A tryptophan on a loop was the landmark of this site on the DUF6869 domain-containing protein, its broad ring meeting two helices of the starting minibinder. All structures and binding changes described here were computed, not measured.

Target: MDEVDDEWSEASVDQSGVCTWSRCDGPVLWGSMAEVASQYWNDSDYRRAKGVYGPAQEFVASLTRSGSPAAIDAIQALVDAAITDAELEFVGAGPLEDLVSHSGHASKFVDDVERRARQQPRFRQAVASMWLGAKVPEHVRARLAAFGAAPLGPESKPKRRK

Starting binder: MAEEILKRIKEMPNLTDAFVEMLEEVFEMVKDGGYEEDYEMMEFLLDALESGDKGMARKALIKLFANYNMPEELPEADELLEAIDE

This is the structural model for those sequences.
Amino acid sequence: MDEVDDEWSEASVDQSGVCTWSRCDGPVLWGSMAEVASQYWNDSDYRRAKGVYGPAQEFVASLTRSGSPAAIDAIQALVDAAITDAELEFVGAGPLEDLVSHSGHASKFVDDVERRARQQPRFRQAVASMWLGAKVPEHVRARLAAFGAAPLGPESKPKRRK
Amino acid sequence: MAEEILKRIKEMPNLTDAFVEMLEEVFEMVKDGGYEEDYEMMEFLLDALESGDKGMARKALIKLFANYNMPEELPEADELLEAIDE
């Protein structure tokens, strides 16, 4: 599909758990979500101050943007591989918040997010790091606020300089 | 207003030089991104630091690090926030 190779990409997970990031430059493959998560945390060449994401970050972002059923599995793998409290909170403020904040995805995933937060202290810590704005339906924001997710808006810190 | 935020960072009382350097680095990323929401989060971070609310300052830093894929800065940020207590 050479016509749209610069804009065309697709993240997929097969029945064996093999993760494929299909790109115009050729595919990147991982044998499992655990391998994606390992690369996500350890791909320092793309993380630092470059503004360019590595393949593992792009794969996870693609899943979250599309609202793929695999997105929550990818986020779980990031939580499982996280070592520090800060890394868990990074997952919450980054990909987990992105998954919930895209139009149409919040209602699709909120039950699963709540279930994991209730069962897993580490996942709950990630949920508590989320910032949820008006784009997220009010009932979803209320449910996740019970696990510590913060509102995004003037109420949080209304004093602003002009 | 990028100039005003940079001035607030440089003139913030109670911050170590290392913390000021970290804030300047984060703000460079925010300027390169150009997103209004990130400027707003940067201002929220500075407001939290001025009010002494380390918890909210930390949440804002983590959000900015996540927005710019900077998780390796998180351990140092925790140390710098803790050092504010003198």

That tryptophan was the target's Trp131. The binder's helices 3 and 4 lay against it, helix 4 also ran along the target's Glu89, Phe90, Ala93 and Glu97, and helix 5 reached its Ala86 and Arg47. Each candidate was built on the best design so far, the incumbent.

## Candidate 1

Glu4Lys + Leu74Lys changed a glutamate outside the interface and a helix 5 leucine resting on target Ala86 and Phe90. In silico, affinity declined relative to the starting design. Lys74 lay near target Arg47, so lost nonpolar packing and charge repulsion probably outweighed a new contact between binder Phe65 and target Phe90.

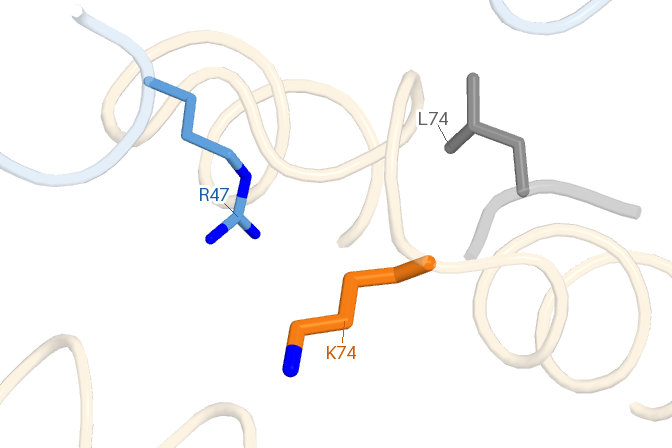
Leu74Lys beside target Arg47, with the old binder overlaid on the new pose, the old side chain gray, the new one orange and the target blue. These views use one predicted model apiece and draw its polar contacts as dashes; some don't hold up in repeat predictions, and the text doesn't count them.

## Candidate 2

Glu40Gln + Ser51Asp altered two helix 3 residues without stable target contacts. The binder was predicted to grip about as tightly as the incumbent, which stayed. Neither new side chain engaged the target, which likely explained the tie.

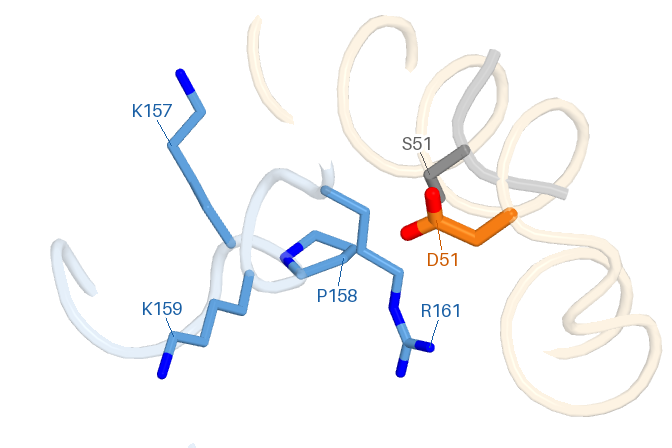
Ser51Asp with target Lys157, Pro158, Lys159 and Arg161.

## Candidate 3

Arg58Ser + Lys63His + Leu74Met replaced helix 4's salt-bridge partners for target Glu89 and Glu97, plus the helix 5 leucine. Lys63 had also touched target Trp131 and hydrogen-bonded to the Ala93 backbone. Relative to the incumbent, the set seemed to strongly disfavor modelled complex formation. Ser58 made no lasting contact, His63 only hydrogen-bonded to Glu97, and Met74 still packed, pointing to the helix 4 changes as the likely cost.

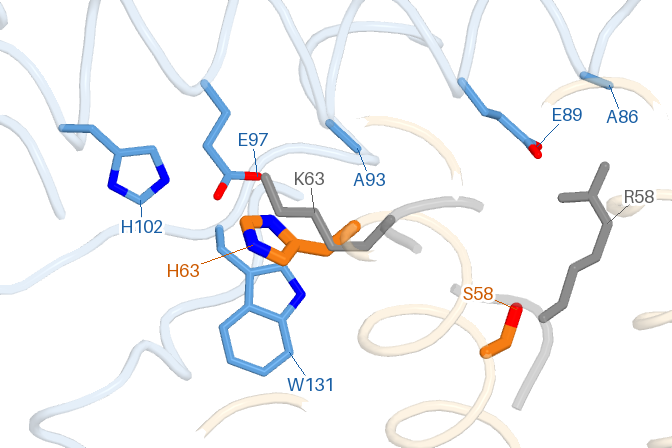
Lys63His and Arg58Ser with target Glu89, Ala93, Glu97 and Trp131.

## Candidate 4

Asn69Asp + Glu72Val changed a loop residue lying against target Tyr53 and a helix 5 glutamate paired with target Arg47. Binding, as computed, probably persisted unchanged, and the incumbent stayed. In a shifted pose, Asp69 grazed target Arg48 and Phe90, while Val72 settled against target Glu87 and Phe90, perhaps offsetting the lost salt bridge.

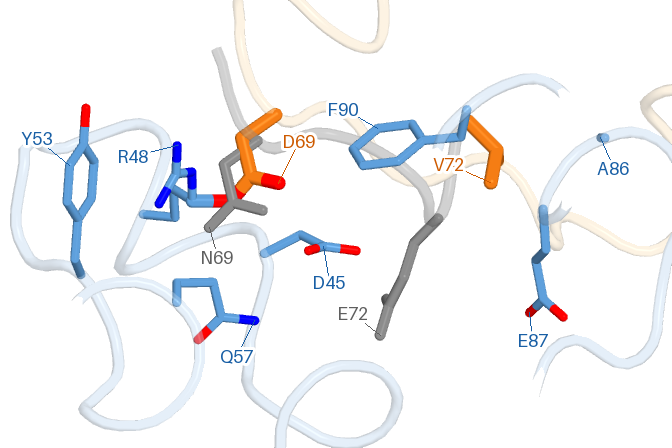
Asn69Asp and Glu72Val with target Arg48, Tyr53, Glu87 and Phe90.

## Candidate 5

Ala60Val + Leu74Met enlarged a helix 4 alanine that brushed target Trp131 and replaced the leucine on target Ala86 and Phe90. My read of the prediction was probably no real difference, and neither was kept. Val60 leaned on Trp131 while Met74 held only Ala86, so a small gain and loss may have cancelled.

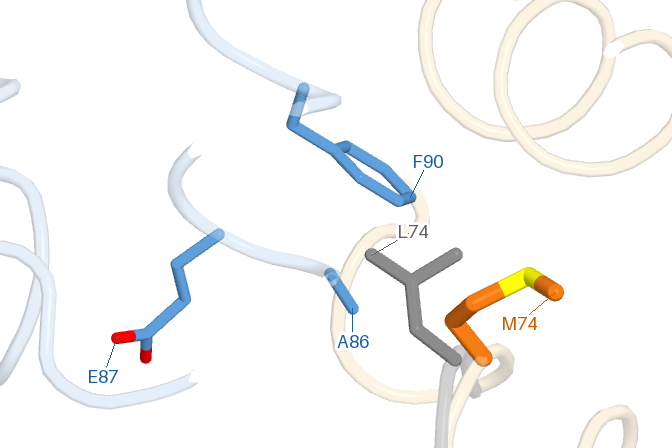
Leu74Met with target Ala86, Glu87 and Phe90.

## Candidate 6

Met56Arg + Pro71Met replaced a helix 4 methionine touching target Trp131 and a helix 5 proline touching target Phe90. In silico, affinity improved over the incumbent, and both substitutions were carried forward.

Arg56 met target Pro158, while Met71 kept Phe90 and reached target Tyr40, Trp41 and Arg47. Binder Arg58 and Ile62 also gained packing. A flexible, nonpolar methionine plausibly suited that largely aromatic cluster, though neither substitution was tested alone.

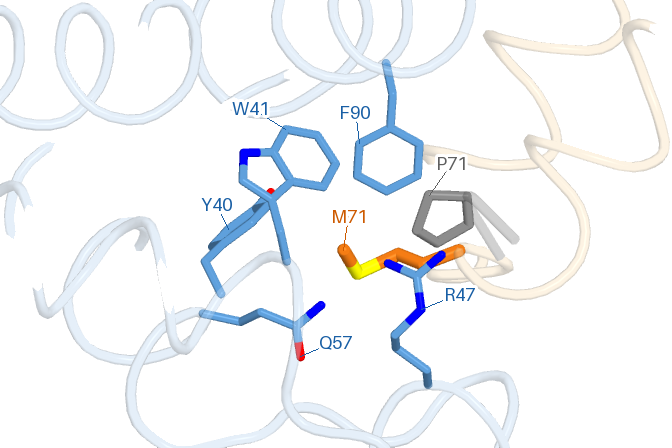
Pro71Met with target Tyr40, Trp41, Arg47 and Phe90.

## Candidate 7

Met22Leu + Glu40Asp + Phe65Val changed noncontacting residues in helices 2 and 3, and a helix 4 ring lying against target Phe90. The binder was expected to grip more tightly than the incumbent, and all three substitutions were kept.

Asp40 and the binder's unchanged Glu43 both formed salt bridges with target Arg160. Val65 still reached Phe90, binder Ile62 lost some packing, and Leu22 stayed off the interface. The new charge pairing was a plausible cause, but could not be separated from the other changes.

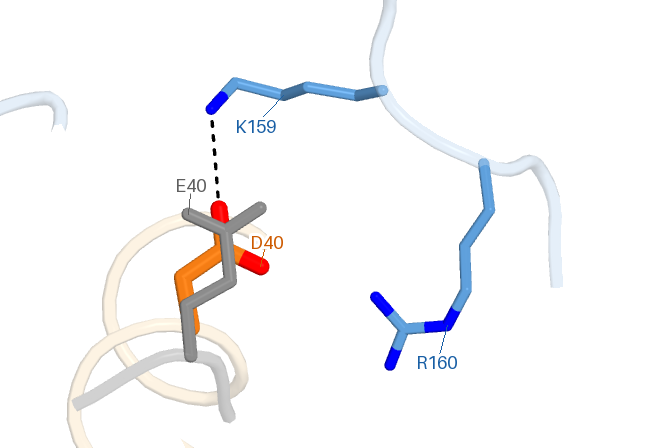
Glu40Asp with target Lys159 and Arg160.

## Candidate 8

Ile62Phe + Ala66Ser altered helix 4, where the isoleucine touched target Glu89 and the alanine sat against target Phe90 and Ala93. In the model, the pair seemed to heavily disfavor complex formation relative to the incumbent. Phe62 added target Ala86, but Ser66 lost Ala93, and binder Asp40 and Asn69 lost bonds to target Arg160 and Gln57. Extra bulk or polarity may have disturbed a close fit.

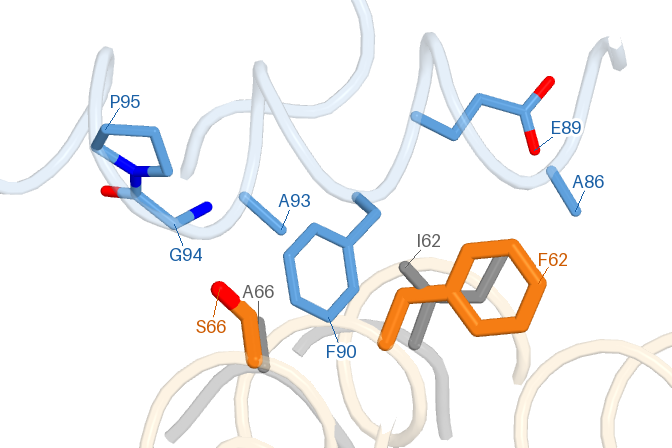
Ile62Phe and Ala66Ser with target Ala86, Glu89, Phe90 and Ala93.

## Candidate 9

Ser51Asp + Arg58Lys + Ile62Met changed a noncontacting serine and both residues facing target Glu89. Predicted binding probably deteriorated sharply from the incumbent's. Lys58 kept the salt bridge and Met62 the packing, yet binder Asp40 and Glu43 both parted from target Arg160. That distant loss may have mattered, since the local contacts did not explain the drop.

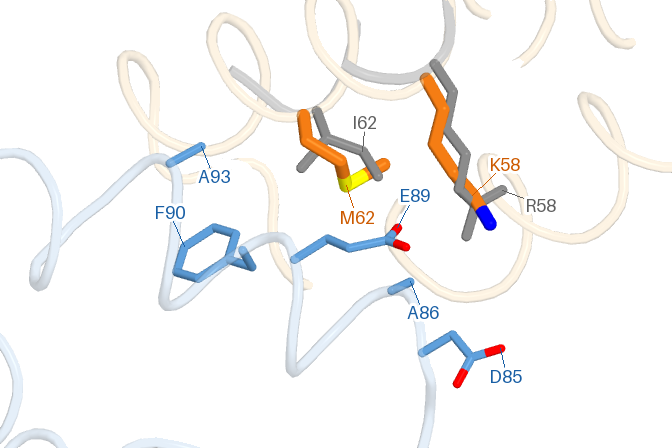
Ile62Met and Arg58Lys with target Ala86, Glu89 and Phe90.

## Candidate 10

Arg58His + Val65Leu replaced the arginine paired with target Glu89 and the valine on target Phe90. I read the prediction as probably a large loss in affinity against the incumbent. No reliable pose emerged, so it was only an inference that a shorter, mostly neutral histidine could not sustain the salt bridge.

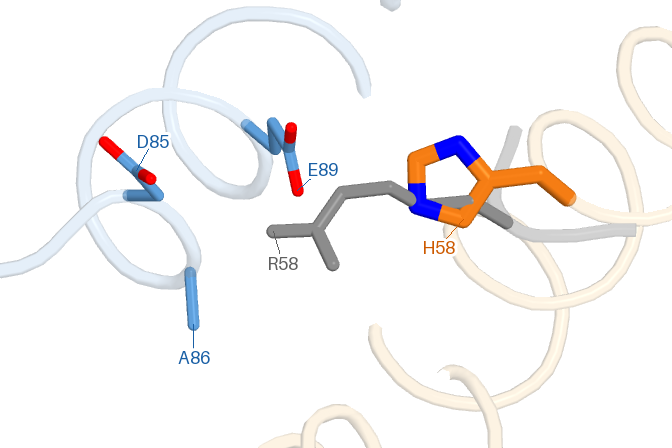
Arg58His with target Asp85, Ala86 and Glu89.

## Candidate 11

Glu43Gly + Phe44Tyr + Ile62Met changed residues contacting target Arg160, Trp131 and Glu89, respectively. Computed affinity declined relative to the incumbent. Tyr44 and Met62 kept their partners, but Gly43 had none, and binder Asn67 lost its backbone hydrogen bond to target Tyr53. Removing a salt bridge may have hurt, and glycine could also have loosened helix 3.

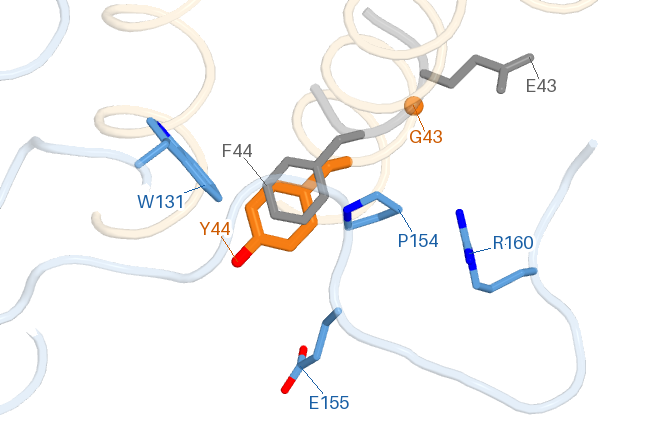
Phe44Tyr and Glu43Gly with target Trp131, Pro154 and Arg160.

## Candidate 12

Lys59His + Met71Trp + Glu72Gln changed the methionine in the aromatic cluster, a glutamate touching target Arg48, and a helix 4 lysine. That lysine lay along target Ser129 and Trp131 and hydrogen-bonded to the backbone of target Ala128 and Gly148. The binder was predicted to grip far more loosely than the incumbent. Its placement was uncertain, but histidine may have lacked lysine's reach, or tryptophan crowded the cluster.

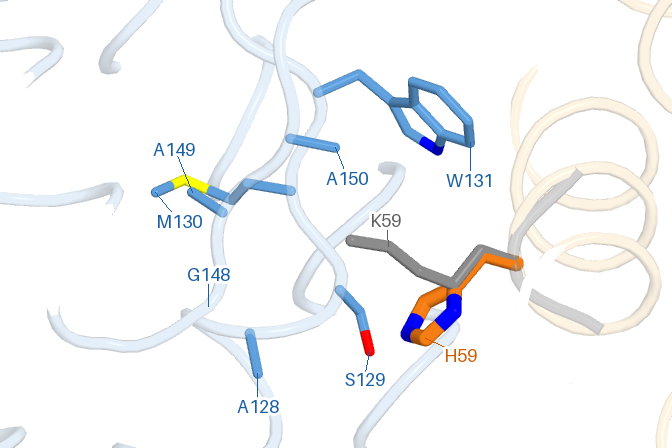
Lys59His overlaid on the earlier design's pose, with target Ala128, Ser129, Trp131 and Gly148.

## Candidate 13

Arg58Leu + Met71Tyr + Glu73Arg replaced the same methionine and the salt-bridge partners of target Glu89 and Lys50. Against the incumbent, the set seemed to strongly disfavor predicted complex formation. Tyr71 hydrogen-bonded to target Arg47 and Gln57 but left target Tyr40 and Trp41. Leu58 only skimmed Glu89, Arg73 found no partner, and the bridges to target Lys50 and Arg160 vanished. Lost charge pairing probably contributed.

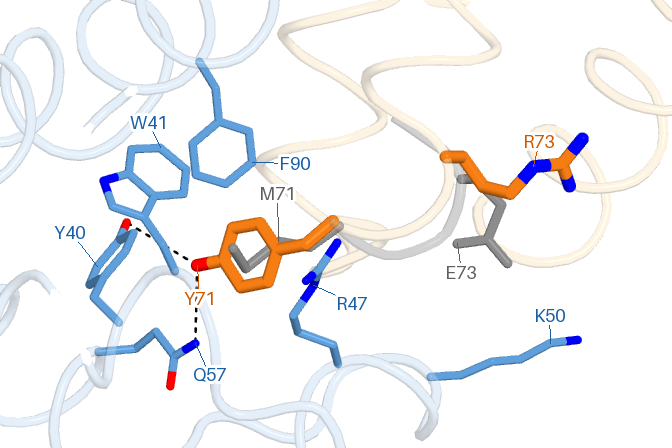
Met71Tyr and Glu73Arg with target Tyr40, Trp41, Arg47, Lys50 and Gln57.

## Candidate 14

Ile62Lys + Tyr68Pro changed the isoleucine against target Glu89 and a helix 4 tyrosine joined backbone to backbone with target Gly51. Modelled binding probably deteriorated greatly from the incumbent's. There was no dependable pose to inspect, though proline could have distorted the helix end, and lysine may have fitted poorly at a packing position.

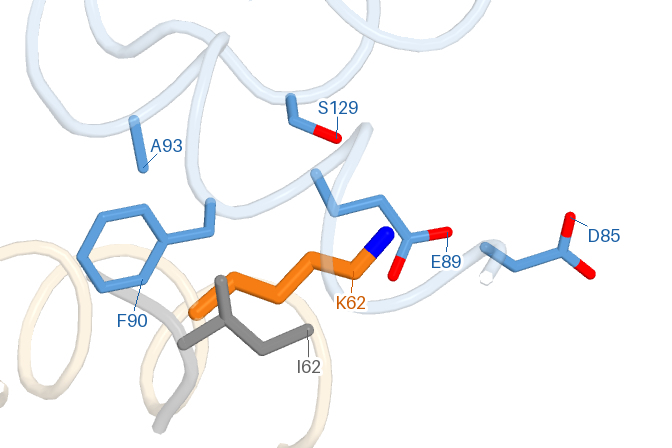
Ile62Lys overlaid on the earlier design's pose, with target Glu89, Phe90 and Ala93.

## Candidate 15

Ala66Met + Asn69His enlarged the alanine against target Phe90 and Ala93 and replaced the loop asparagine, which touched target Tyr53 and hydrogen-bonded to target Gln57 and the Val52 backbone. My read was probably a steep loss in predicted affinity. The binder shifted, leaving Met66 on Ala93 alone and His69 bonded to target Asp45, while contacts with target Lys50 and Arg160 broke. Crowding at position 66 or the lost loop bonds could have displaced it.

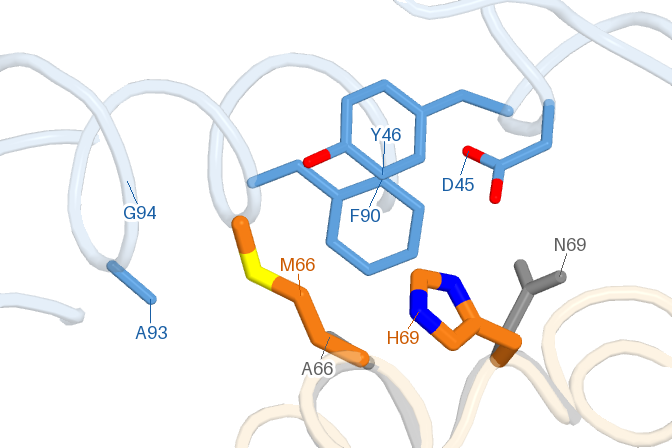
Asn69His and Ala66Met with target Asp45, Phe90 and Ala93, the old binder overlaid on the new pose.

## Candidate 16

Arg58Asn + Met70Glu + Glu72Asp altered the partner of target Glu89, a loop methionine against target Lys50, and the glutamate beside target Arg48. In silico, affinity fell far below the incumbent's. Contacts could not be assigned with confidence, but losing the arginine's salt bridge or the methionine's packing was a plausible cause.

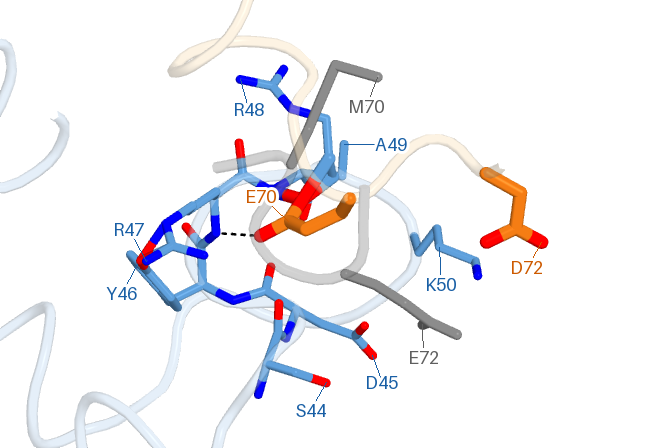
Met70Glu and Glu72Asp with target Arg47, Arg48 and Lys50.

## Candidate 17

Asp40Ala + Glu43Ala + Arg58Lys replaced both acids paired with target Arg160 and the arginine paired with target Glu89. The binder was expected to hold much more loosely than the incumbent. Lys58 again bridged to Glu89, while neither alanine engaged the target. The missing acids were likely contributors, although lysine may also have been an imperfect stand-in for arginine.

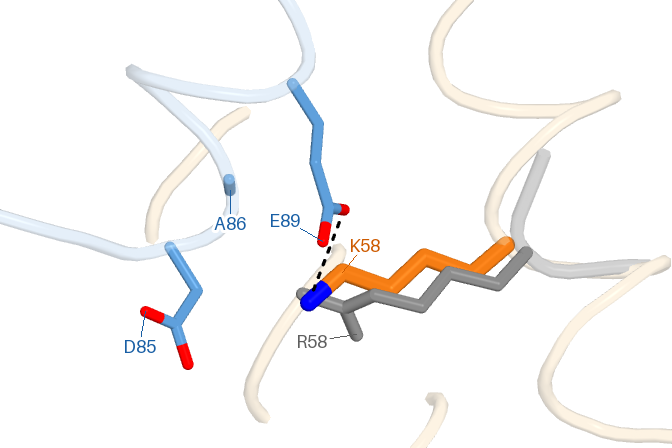
Arg58Lys with target Asp85, Ala86 and Glu89.

## Candidate 18

Arg58Val + Lys59Ser + Leu74Ile changed the partner of target Glu89, the lysine beside target Trp131, and the leucine on target Ala86, Glu87 and Phe90. Relative to the incumbent, the set seemed to greatly disfavor computed complex formation. The pose was unresolved, but valine and serine were probably unable to replace two long, charged side chains.

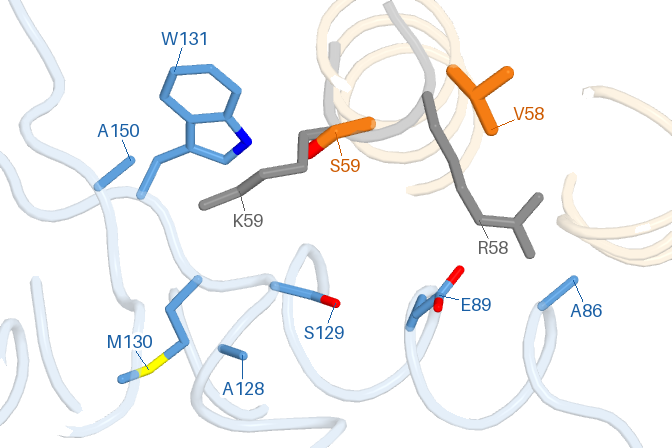
Lys59Ser and Arg58Val overlaid on the earlier design's pose, with target Glu89, Ala128 and Trp131.

## The resulting design

Candidate 7 was the best overall, carrying Met22Leu + Glu40Asp + Met56Arg + Phe65Val + Pro71Met. It was predicted to bind far better than the start, with a confidently modelled interface.

Final binder: MAEEILKRIKEMPNLTDAFVELLEEVFEMVKDGGYEEDYDMMEFLLDALESGDKGRARKALIKLVANYNMMEELPEADELLEAIDE

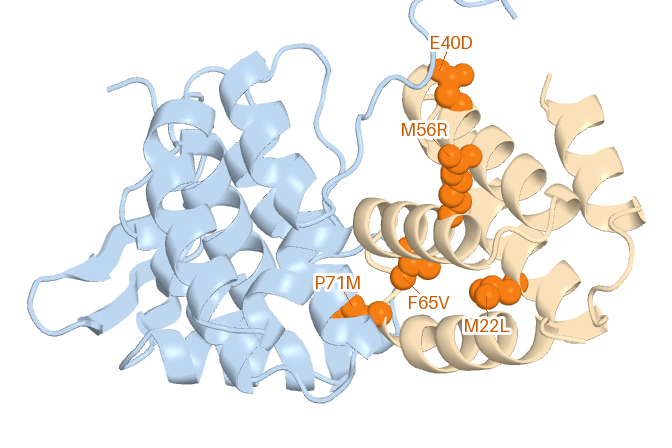
The final complex, with the target pale blue, the binder pale orange and side chains that differ from the start as orange spheres.

## What the target wanted

The predictions favored a helix 4 with long positive side chains: Arg58 for target Glu89, Lys59 for the backbone near target Trp131, and Lys63 for target Glu97. Every candidate replacing Arg58 fared far worse, even with lysine, although each carried other substitutions. Modest nonpolar residues, Ile62, Val65 and the small Ala66, covered target Glu89, Phe90 and Ala93.

On one flank, the favored design set Met41 and Phe44 against target Trp131 and the acidic Asp40 and Glu43 against target Arg160. On the other, flexible Met71 reached the target's aromatic cluster, nonpolar Leu74 covered target Ala86 and Phe90, and Glu25 and Glu73 paired with target Lys50. Binder residues 67 to 69 hydrogen-bonded to the target loop from Gly51 to Tyr53.

Because substitutions came in groups, blame for any single one remained an inference. With that caveat, the predictions argued against shortening helix 4's basic residues, removing the acids facing target Arg160, or enlarging binder positions 62 and 66. They also disfavored designs with proline at 68, an aromatic ring at 71, or positive charge at 73 or 74.